A binder for this site had to solve a mixed chemical problem. The surface, mostly helical with some loop, set alanine, valine, methionine and phenylalanine among charged and polar side chains, so covering the greasy parts meant accommodating their polar neighbours too. The target was a DUF3574 domain-containing protein from Alphaproteobacteria, possibly just one domain of it, and the binder was a 66-residue minibinder. All structures and binding outcomes here were computed, and none was measured in an assay.

Target sequence: MNEQMIKLPPCRFWLAAVTAIFAAGRLPDAPAYAAVEACPAGTGQFTEYRVYFGRNRADAEVVSDKAWDAFRANEITPRFPAGLTVLDAAGQWRDSAGTIVSEKSKLVVILTRIDDAGLPRTDQVVQAYKKMFAQEAVLQTVATVCASF

Starting binder: EEIELFPYKNLTLEDLLEMYDFDPKDGEVIEEKDYTIYIFYSELLGRYVIFVYSKKEKLFYLAFLN

The two are predicted to dock like this:
């Protein structure tokens, strides 16, 4: 009874629009040419996660710098102790009324080795953020990259 | 209704109040044997924010209720 509740996830219009483009399937086979060749010498293959954490709800900021640092320290760092990068960012989108809105955000960039599945952990972070700050959507992208340290 | 608990360590009640911009006099406190429960309503989030202090673990759990 104290487990995570299963809720009907909201369907975001802009997510559906992006998905429809990729679902066409017969347009250019971007993965065939976006596919990462063998990494150059001196680099290795990693999975890159970019997670965009908006800081507003409606017209008001609900995630202060203090709230962000507490969230990062308690929800993100423990799941990704090997490293992460946080950037200040600003997002813009069209809301359901057709109005262009903007808000401050935090972009978190995480690299994991291919054998270290990060997606379940970033999904846990995203679900926690949505609950704690009443956020309806959090953009996350996943890519394969070549990197060196 | 099922309520998810988020464990938060190394934070005081004052830290949590500042995190959500709560005035402590606006909250309700329920004292139990093993834990103290602090209940606030957030106008900005449109939900209840609940801090559950575990006296045994010496840490807060956060919970949210619509």
């Amino acid at each position: 009874m104290n487990e995570q509740m299963i809720k009907l996830p909201p369907c975001r219009f802009w997510l559906a629009a992006v998905t429809a483009i990729f679902a066409a399937g017969r347009l250019p086979d971007a993965p065939a040419y976006a596919a990462v060749e063998a990494c150059p010498a001196g680099t290795g293959q990693f999975t890159e996660y970019r997670v965009y954490f908006g800081r507003n709800r409606a017209d008001a900021e609900v995630v202060s710098d203090k709230a962000w640092d507490a969230f990062r320290a308690n929800e993100i760092t423990p799941r990704f102790p090997a490293g992460l990068t946080v950037l200040d960012a600003a997002g813009q989108w069209r809301d359901s009324a057709g109005t262009i809105v903007s808000e401050k955000s935090k972009l978190v960039v995480i690299l994991t080795r291919i054998d270290d599945a990060g997606l379940p952990r970033t999904d846990q972070v995203v679900q926690a953020y949505k609950k704690m700050f009443a956020q309806e959507a959090v953009l996350q992208t996943v890519a394969t990259v070549c990197a060196s340290f | 209704e099922e309520i998810e608990l988020f464990p938060y360590k190394n934070l005081t009640l004052e830290d949590l109040l500042e995190m959500y911009d709560f005035d402590p006099k606006d909250g309700e406190v329920i004292e139990e044997k093993d834990y103290t429960i602090y209940i606030f309503y957030s106008e900005l989030l449109g939900r209840y924010v609940i801090f559950v202090y575990s006296k045994k673990e010496k840490l807060f759990y956060l919970a949210f209720l619509n």

Edits always refer to the binder. Each trial was made on, and compared with, the best design so far, called the parent sequence.

The first trial was E2R/F64L. Binder Glu2, in a loop, lay against target Met5, while Phe64, on the fifth strand, rested on target Lys131 and Met132. Basically, the pair pushed predicted binding sharply downward. No reliable pose emerged, and the charge reversal could not be separated from the loss of the ring.

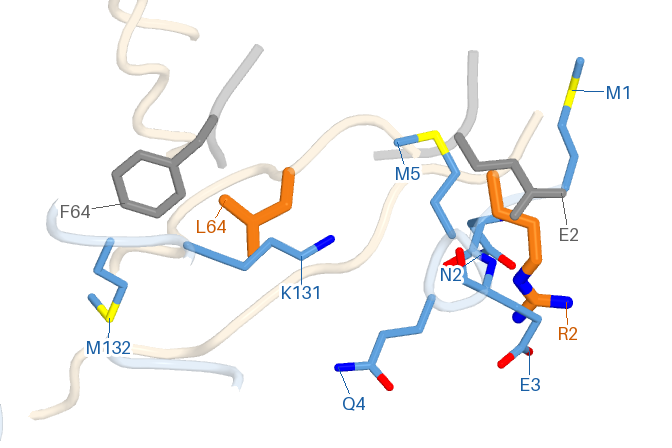
F64L and E2R overlaid on the parent pose near target Met5, Lys131 and Met132, with old side chains gray, new ones orange and target residues blue. These views use one predicted model apiece and draw its polar contacts as dashes; the text counts only contacts that most of the models share.

Next, D15E/F64E altered Phe64 again, along with Asp15, which formed a salt bridge from the first helix to target Lys66. According to the structural model, binding decreased greatly. The variant could not be placed with confidence. A carboxylate beside methionine would be costly to bury, though either edit might have been responsible.

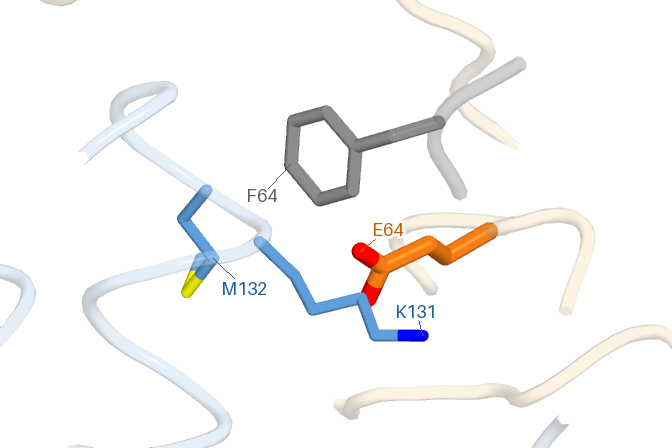
F64E overlaid on the parent pose beside target Lys131 and Met132.

E18G removed the side chain of Glu18, the helix's other salt-bridge partner for target Lys66. With this edit, the binder was predicted to hold the target more loosely. Its pose was uncertain. Glycine offers no charge and tends to destabilize helices, and either could explain the decline.

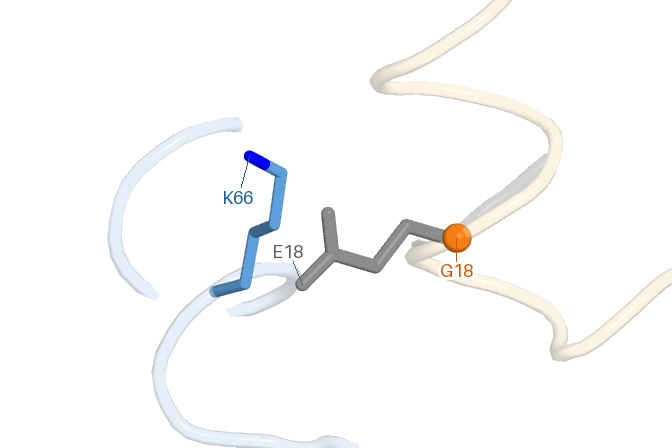
E18G overlaid on the parent pose beside target Lys66.

E2L changed only the glutamate that touched target Met5. The variant was expected to come out behind the parent sequence. It had no dependable pose, and since leucine ordinarily suits a methionine neighbour, the original contact did not explain the loss.

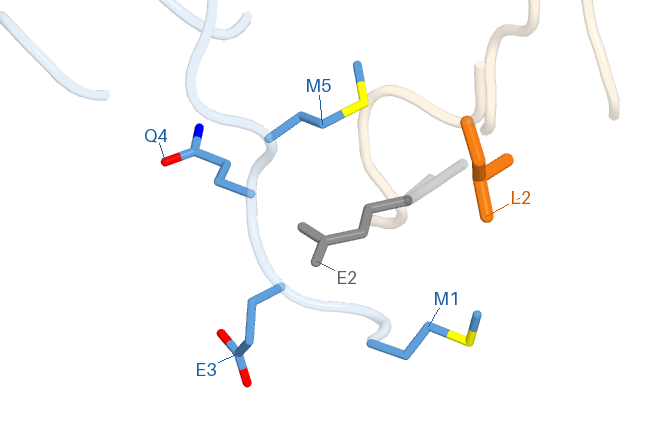
E2L overlaid on the parent pose near target Met1, Glu3, Gln4 and Met5.

F6V replaced a ring on the first strand that lay across target Ala128 and Lys131. This drove predicted binding steeply down. The model settled on no clear complex. Valine suits strands, but was probably too short to cover the alanine and the hydrocarbon stem of the lysine.

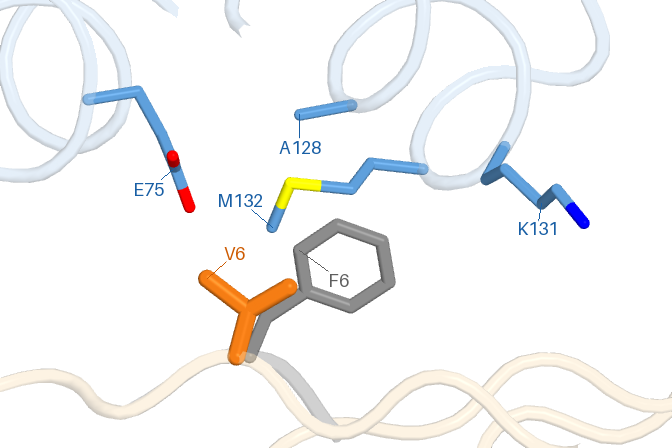
F6V overlaid on the parent pose among target Glu75, Ala128, Lys131 and Met132.

L11K changed a loop leucine that only grazed target Ala70 and Asn74. In the model, binding fell greatly. No trustworthy pose remained. So light a contact hardly accounted for this; perhaps a charge was unwelcome at the edge of the nonpolar patch, or the leucine supported the binder's own loop.

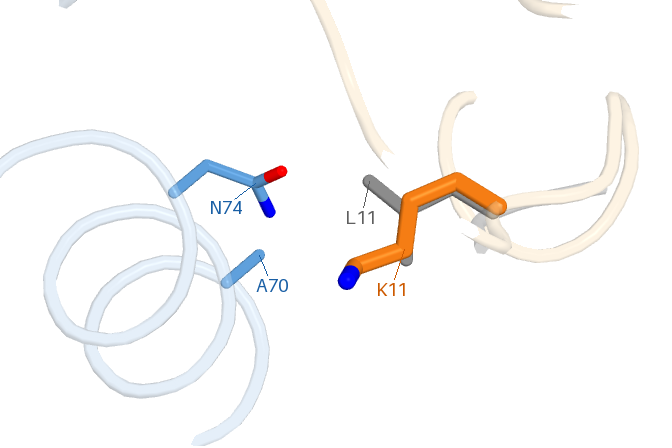
L11K overlaid on the parent pose near target Ala70 and Asn74.

E18K reversed the charge of the glutamate paired with target Lys66. Once it was in place, the binder was predicted to bind far more loosely. Its placement was again unresolved. Lysine facing lysine would turn attraction into repulsion, which plausibly explained a larger loss than with glycine.

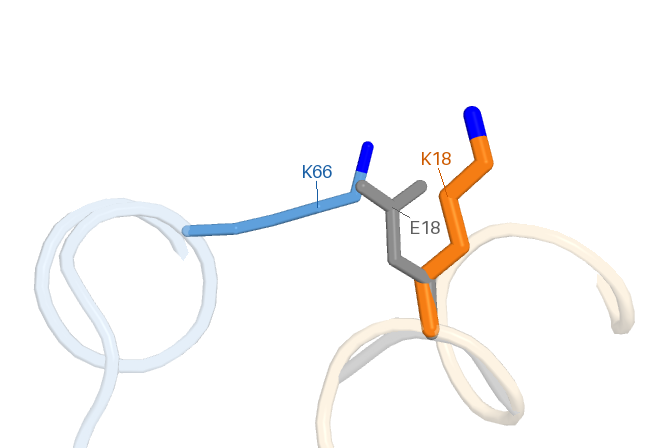
E18K overlaid on the parent pose beside target Lys66.

R47A shortened Arg47, on the fourth strand, which hydrogen-bonded to the backbone of target Lys131 and leaned on Ala134. The predictions put it behind the parent sequence. No firm pose was found, but an alanine side chain cannot make that hydrogen bond, a likely part of the cost.

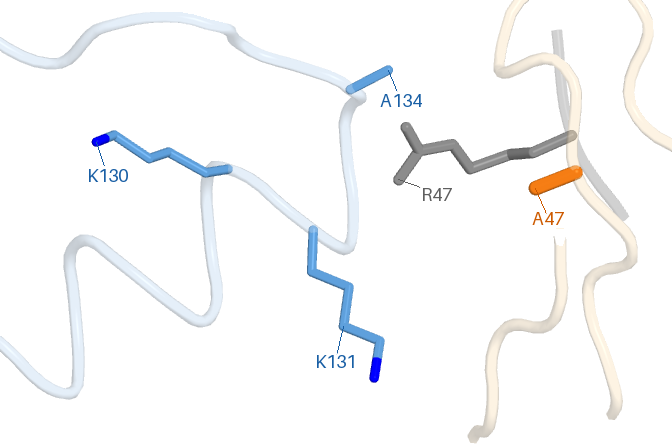
R47A with target Lys130, Lys131 and Ala134.

E1Q/D15E combined a change at Glu1, which had no consistent target contact, with a lengthening of Asp15, salt-bridged to target Lys66. Together they moved predicted binding downward. Gln1 likewise made no lasting contact, and Glu15 merely brushed Lys66. The extra methylene may have misplaced the carboxylate, although D15E was never tried alone.

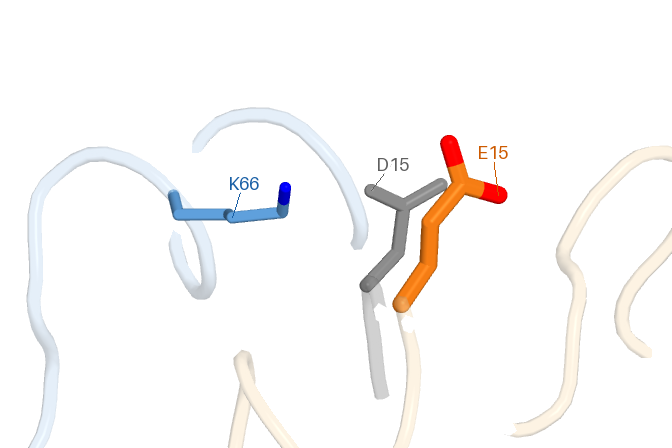
D15E beside target Lys66.

Y20F took the hydroxyl off Tyr20, a first-helix residue lying against target Phe133. According to the model, this increased binding. Phe20 now contacted target Met132, and binder Tyr8 gained contact with target Phe71. Removing a polar group probably let the ring settle more comfortably among these nonpolar side chains. Y20F was carried into the parent sequence.

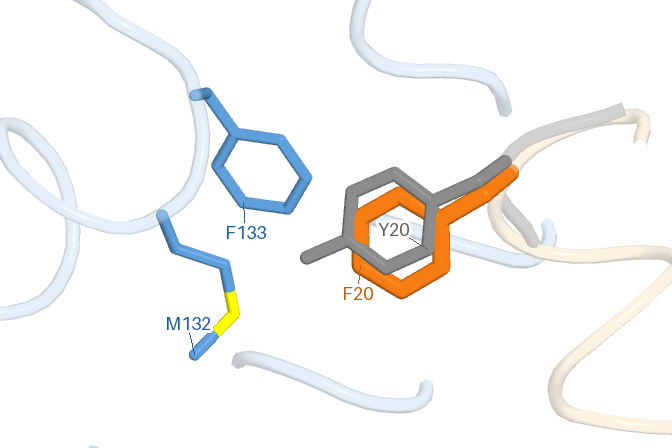
Y20F with target Met132 and Phe133.

P7N/M19F changed Pro7, a first-strand residue skimming target Asn74, and helical Met19, which by then touched target Ala67, Ala70 and Phe133. The resulting binder was expected to hold on much more weakly. It yielded no convincing pose. A rigid ring may have fitted poorly where methionine could flex, or losing proline may have loosened the backbone.

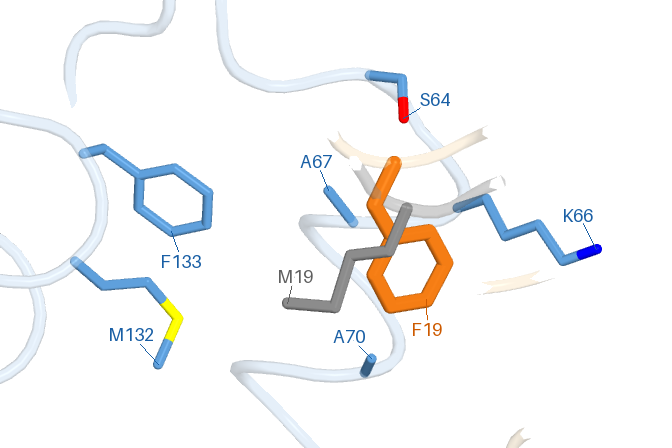
M19F near target Lys66, Ala67, Ala70, Met132 and Phe133.

Y8L replaced the first-strand tyrosine that spanned target Ala70, Phe71, Asn74, Glu75 and Met132. It was predicted to finish far behind the parent sequence. The binding arrangement became uncertain. Leucine presumably lacked both the broad face to cover this patch and a polar group to suit its rim.

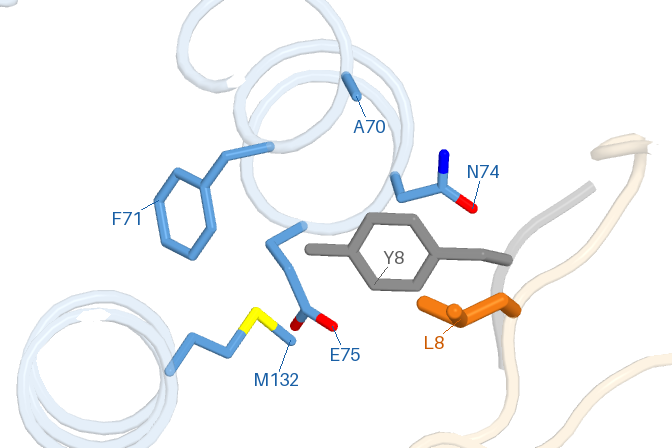
Y8L among target Ala70, Phe71, Asn74, Glu75 and Met132.

F6L/K9L altered Phe6, now touching target Met132 as well as Ala128 and Lys131, and loop residue Lys9, which made a backbone hydrogen bond to target Asn74. Predicted binding dropped steeply. No pose could be trusted. The result echoed F6V in suggesting that the ring mattered, but K9L might have contributed.

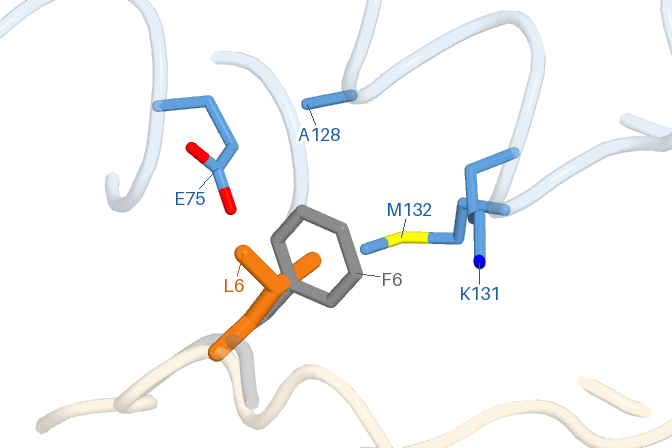
F6L overlaid on the parent pose among target Glu75, Ala128, Lys131 and Met132.

Y8W put tryptophan in place of the tyrosine on the patch formed by target Ala70, Phe71, Asn74, Glu75 and Met132. The model indicated a large increase in binding. Trp8 kept those contacts and added a hydrogen bond to Glu75. Elsewhere, binder Leu11 settled against target Ala70 and Met19 reached target Lys66, while Phe20 left target Met132. The indole probably suited the mixed surface by offering a wide nonpolar face together with an NH for the carboxylate. Y8W joined the parent sequence.

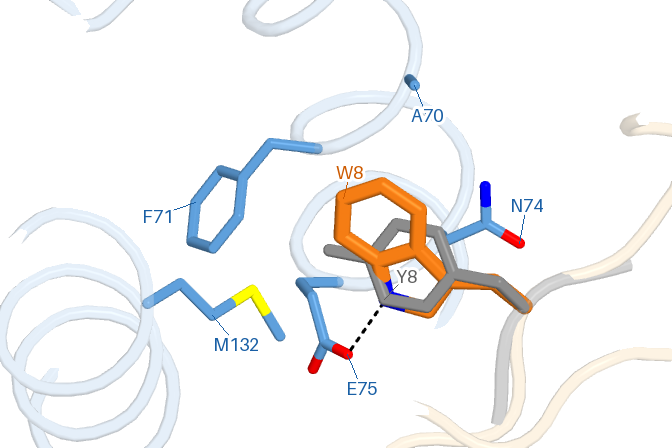
Y8W among target Ala70, Phe71, Asn74, Glu75 and Met132.

F6T introduced a small polar residue where Phe6 covered target Ala128, Lys131 and Met132. With it, the binder was predicted to bind far less tightly. Thr6 made only glancing contact with target Glu75, and binder Phe20 lost the contact it then had with target Phe133. Like valine and leucine, threonine apparently could not replace the ring's coverage.

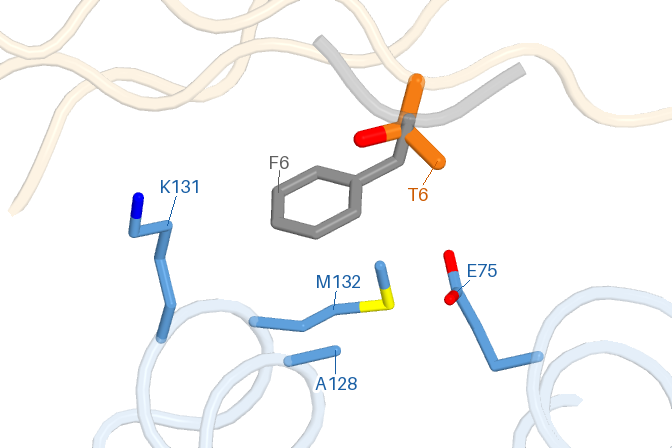
F6T among target Glu75, Ala128, Lys131 and Met132.

W8M/R47P changed Trp8, with its broad contact and bond to target Glu75, and Arg47, bonded to the backbone of target Lys131. The variant was expected to trail the parent sequence by a wide margin. The model could not position it reliably. Both side-chain hydrogen-bond donors were gone and proline can disrupt a strand, so there were several possible causes.

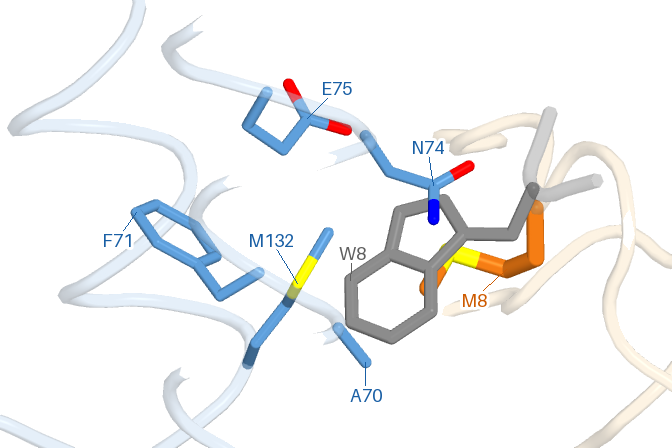
W8M among target Ala70, Phe71, Asn74, Glu75 and Met132.

L11M/R47Q changed Leu11, resting on target Ala70, and Arg47, which met the target's Lys131 backbone and Ala134. This pair nudged neither residue far in size, and it pushed predicted binding upward. Met11 stayed on Ala70, while Gln47 gave up Ala134 but hydrogen-bonded to the backbones of both Lys131 and Met132. Binder Met19 exchanged target Lys66 and Ala70 for Phe133, and Leu44 lost contact with target Val62. A neutral amide may have suited the exposed backbone at this helix end, with less repulsion from nearby lysines, but neither edit was isolated. Both entered the parent sequence.

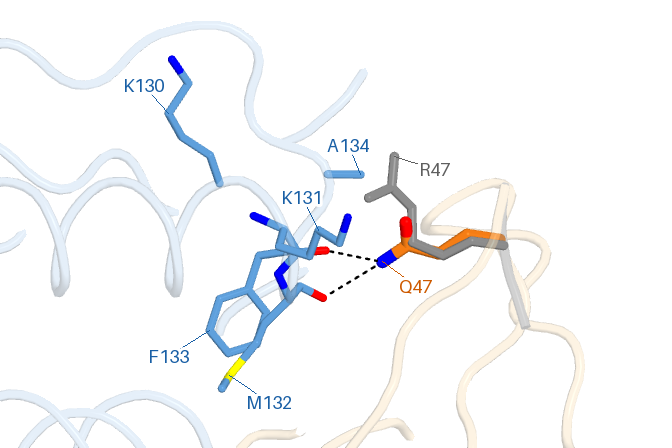
R47Q near target Lys130, Lys131, Met132, Phe133 and Ala134.

K9N/L45F altered Lys9, with its backbone bond to target Asn74, and Leu45, a loop residue nestled against target Val62, Phe133 and Ala134. According to the model, binding decreased. Both new residues kept their predecessors' contacts, but the pose shifted and binder Leu44 regained target Val62. The bulkier ring may have displaced the binder, though the contacts gave no clear explanation.

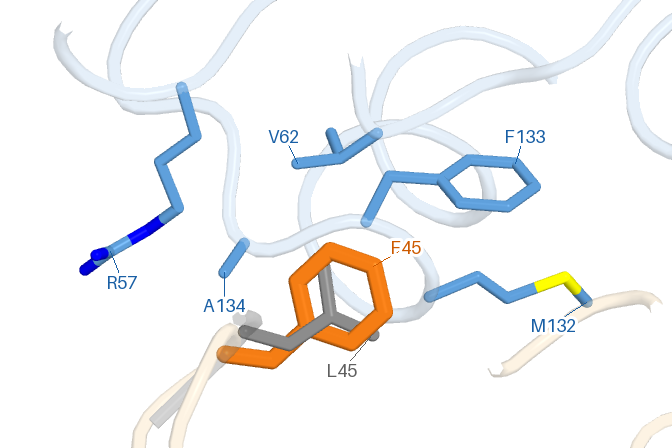
L45F near target Arg57, Val62, Met132, Phe133 and Ala134.

K9S/Q47Y changed the same lysine beside target Asn74, along with Gln47, bonded to the backbones of target Lys131 and Met132. This binder was predicted to grip more loosely. Ser9 kept the backbone bond, whereas Tyr47 bonded only to Lys131. The pose moved: binder Glu18, Phe20 and Leu45 lost their close contacts with target Lys66, Phe133 and Val62, respectively, while Leu44 picked up Val62. Tyrosine may have fitted less well than the amide, but this variant, like the previous one, also lacked Lys9.

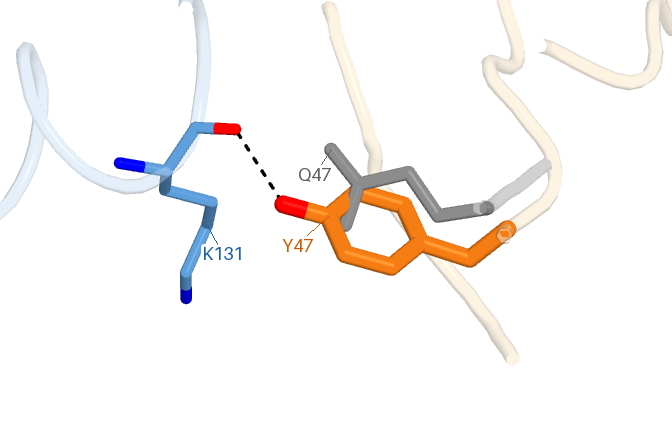
Q47Y beside target Lys131, with the parent binder overlaid on the new pose.

The best design overall carried Y8W/L11M/Y20F/R47Q. It was predicted to bind far better than the starting design, and its interface was modelled with confidence.

Final binder: EEIELFPWKNMTLEDLLEMFDFDPKDGEVIEEKDYTIYIFYSELLGQYVIFVYSKKEKLFYLAFLN

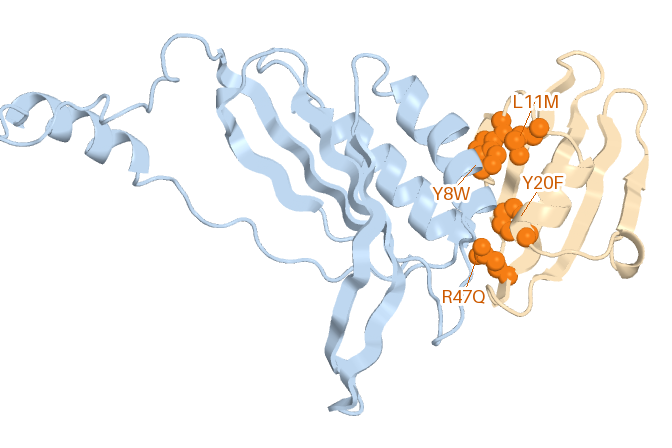
The whole final complex, with the target pale blue, the binder pale orange and side chains that differ from the start as orange spheres.

For this target, the predictions favored an aromatic core. Binder position 8 did best with tryptophan, covering target Ala70, Phe71 and Met132 while bonding to Glu75. Position 6 needed phenylalanine over target Ala128, Lys131 and Met132, and position 20 preferred phenylalanine to tyrosine near target Phe133. Phe64, Met19 and Leu45 completed the nonpolar surface and seemed worth keeping, although they were changed only in paired edits.

Around that core, the predictions favored an acid at binder position 18 facing target Lys66, and the combination of methionine at 11 with glutamine at 47, whose amide bonded to the target backbone. Backbone hydrogen bonds from Lys9 to target Asn74 and from Leu44 to target Arg57 also persisted. The changes to avoid were smaller, nonaromatic side chains at 6 or 8, lysine at 11 or 18, glycine at 18, alanine at 47 and, for less clear reasons, leucine at 2.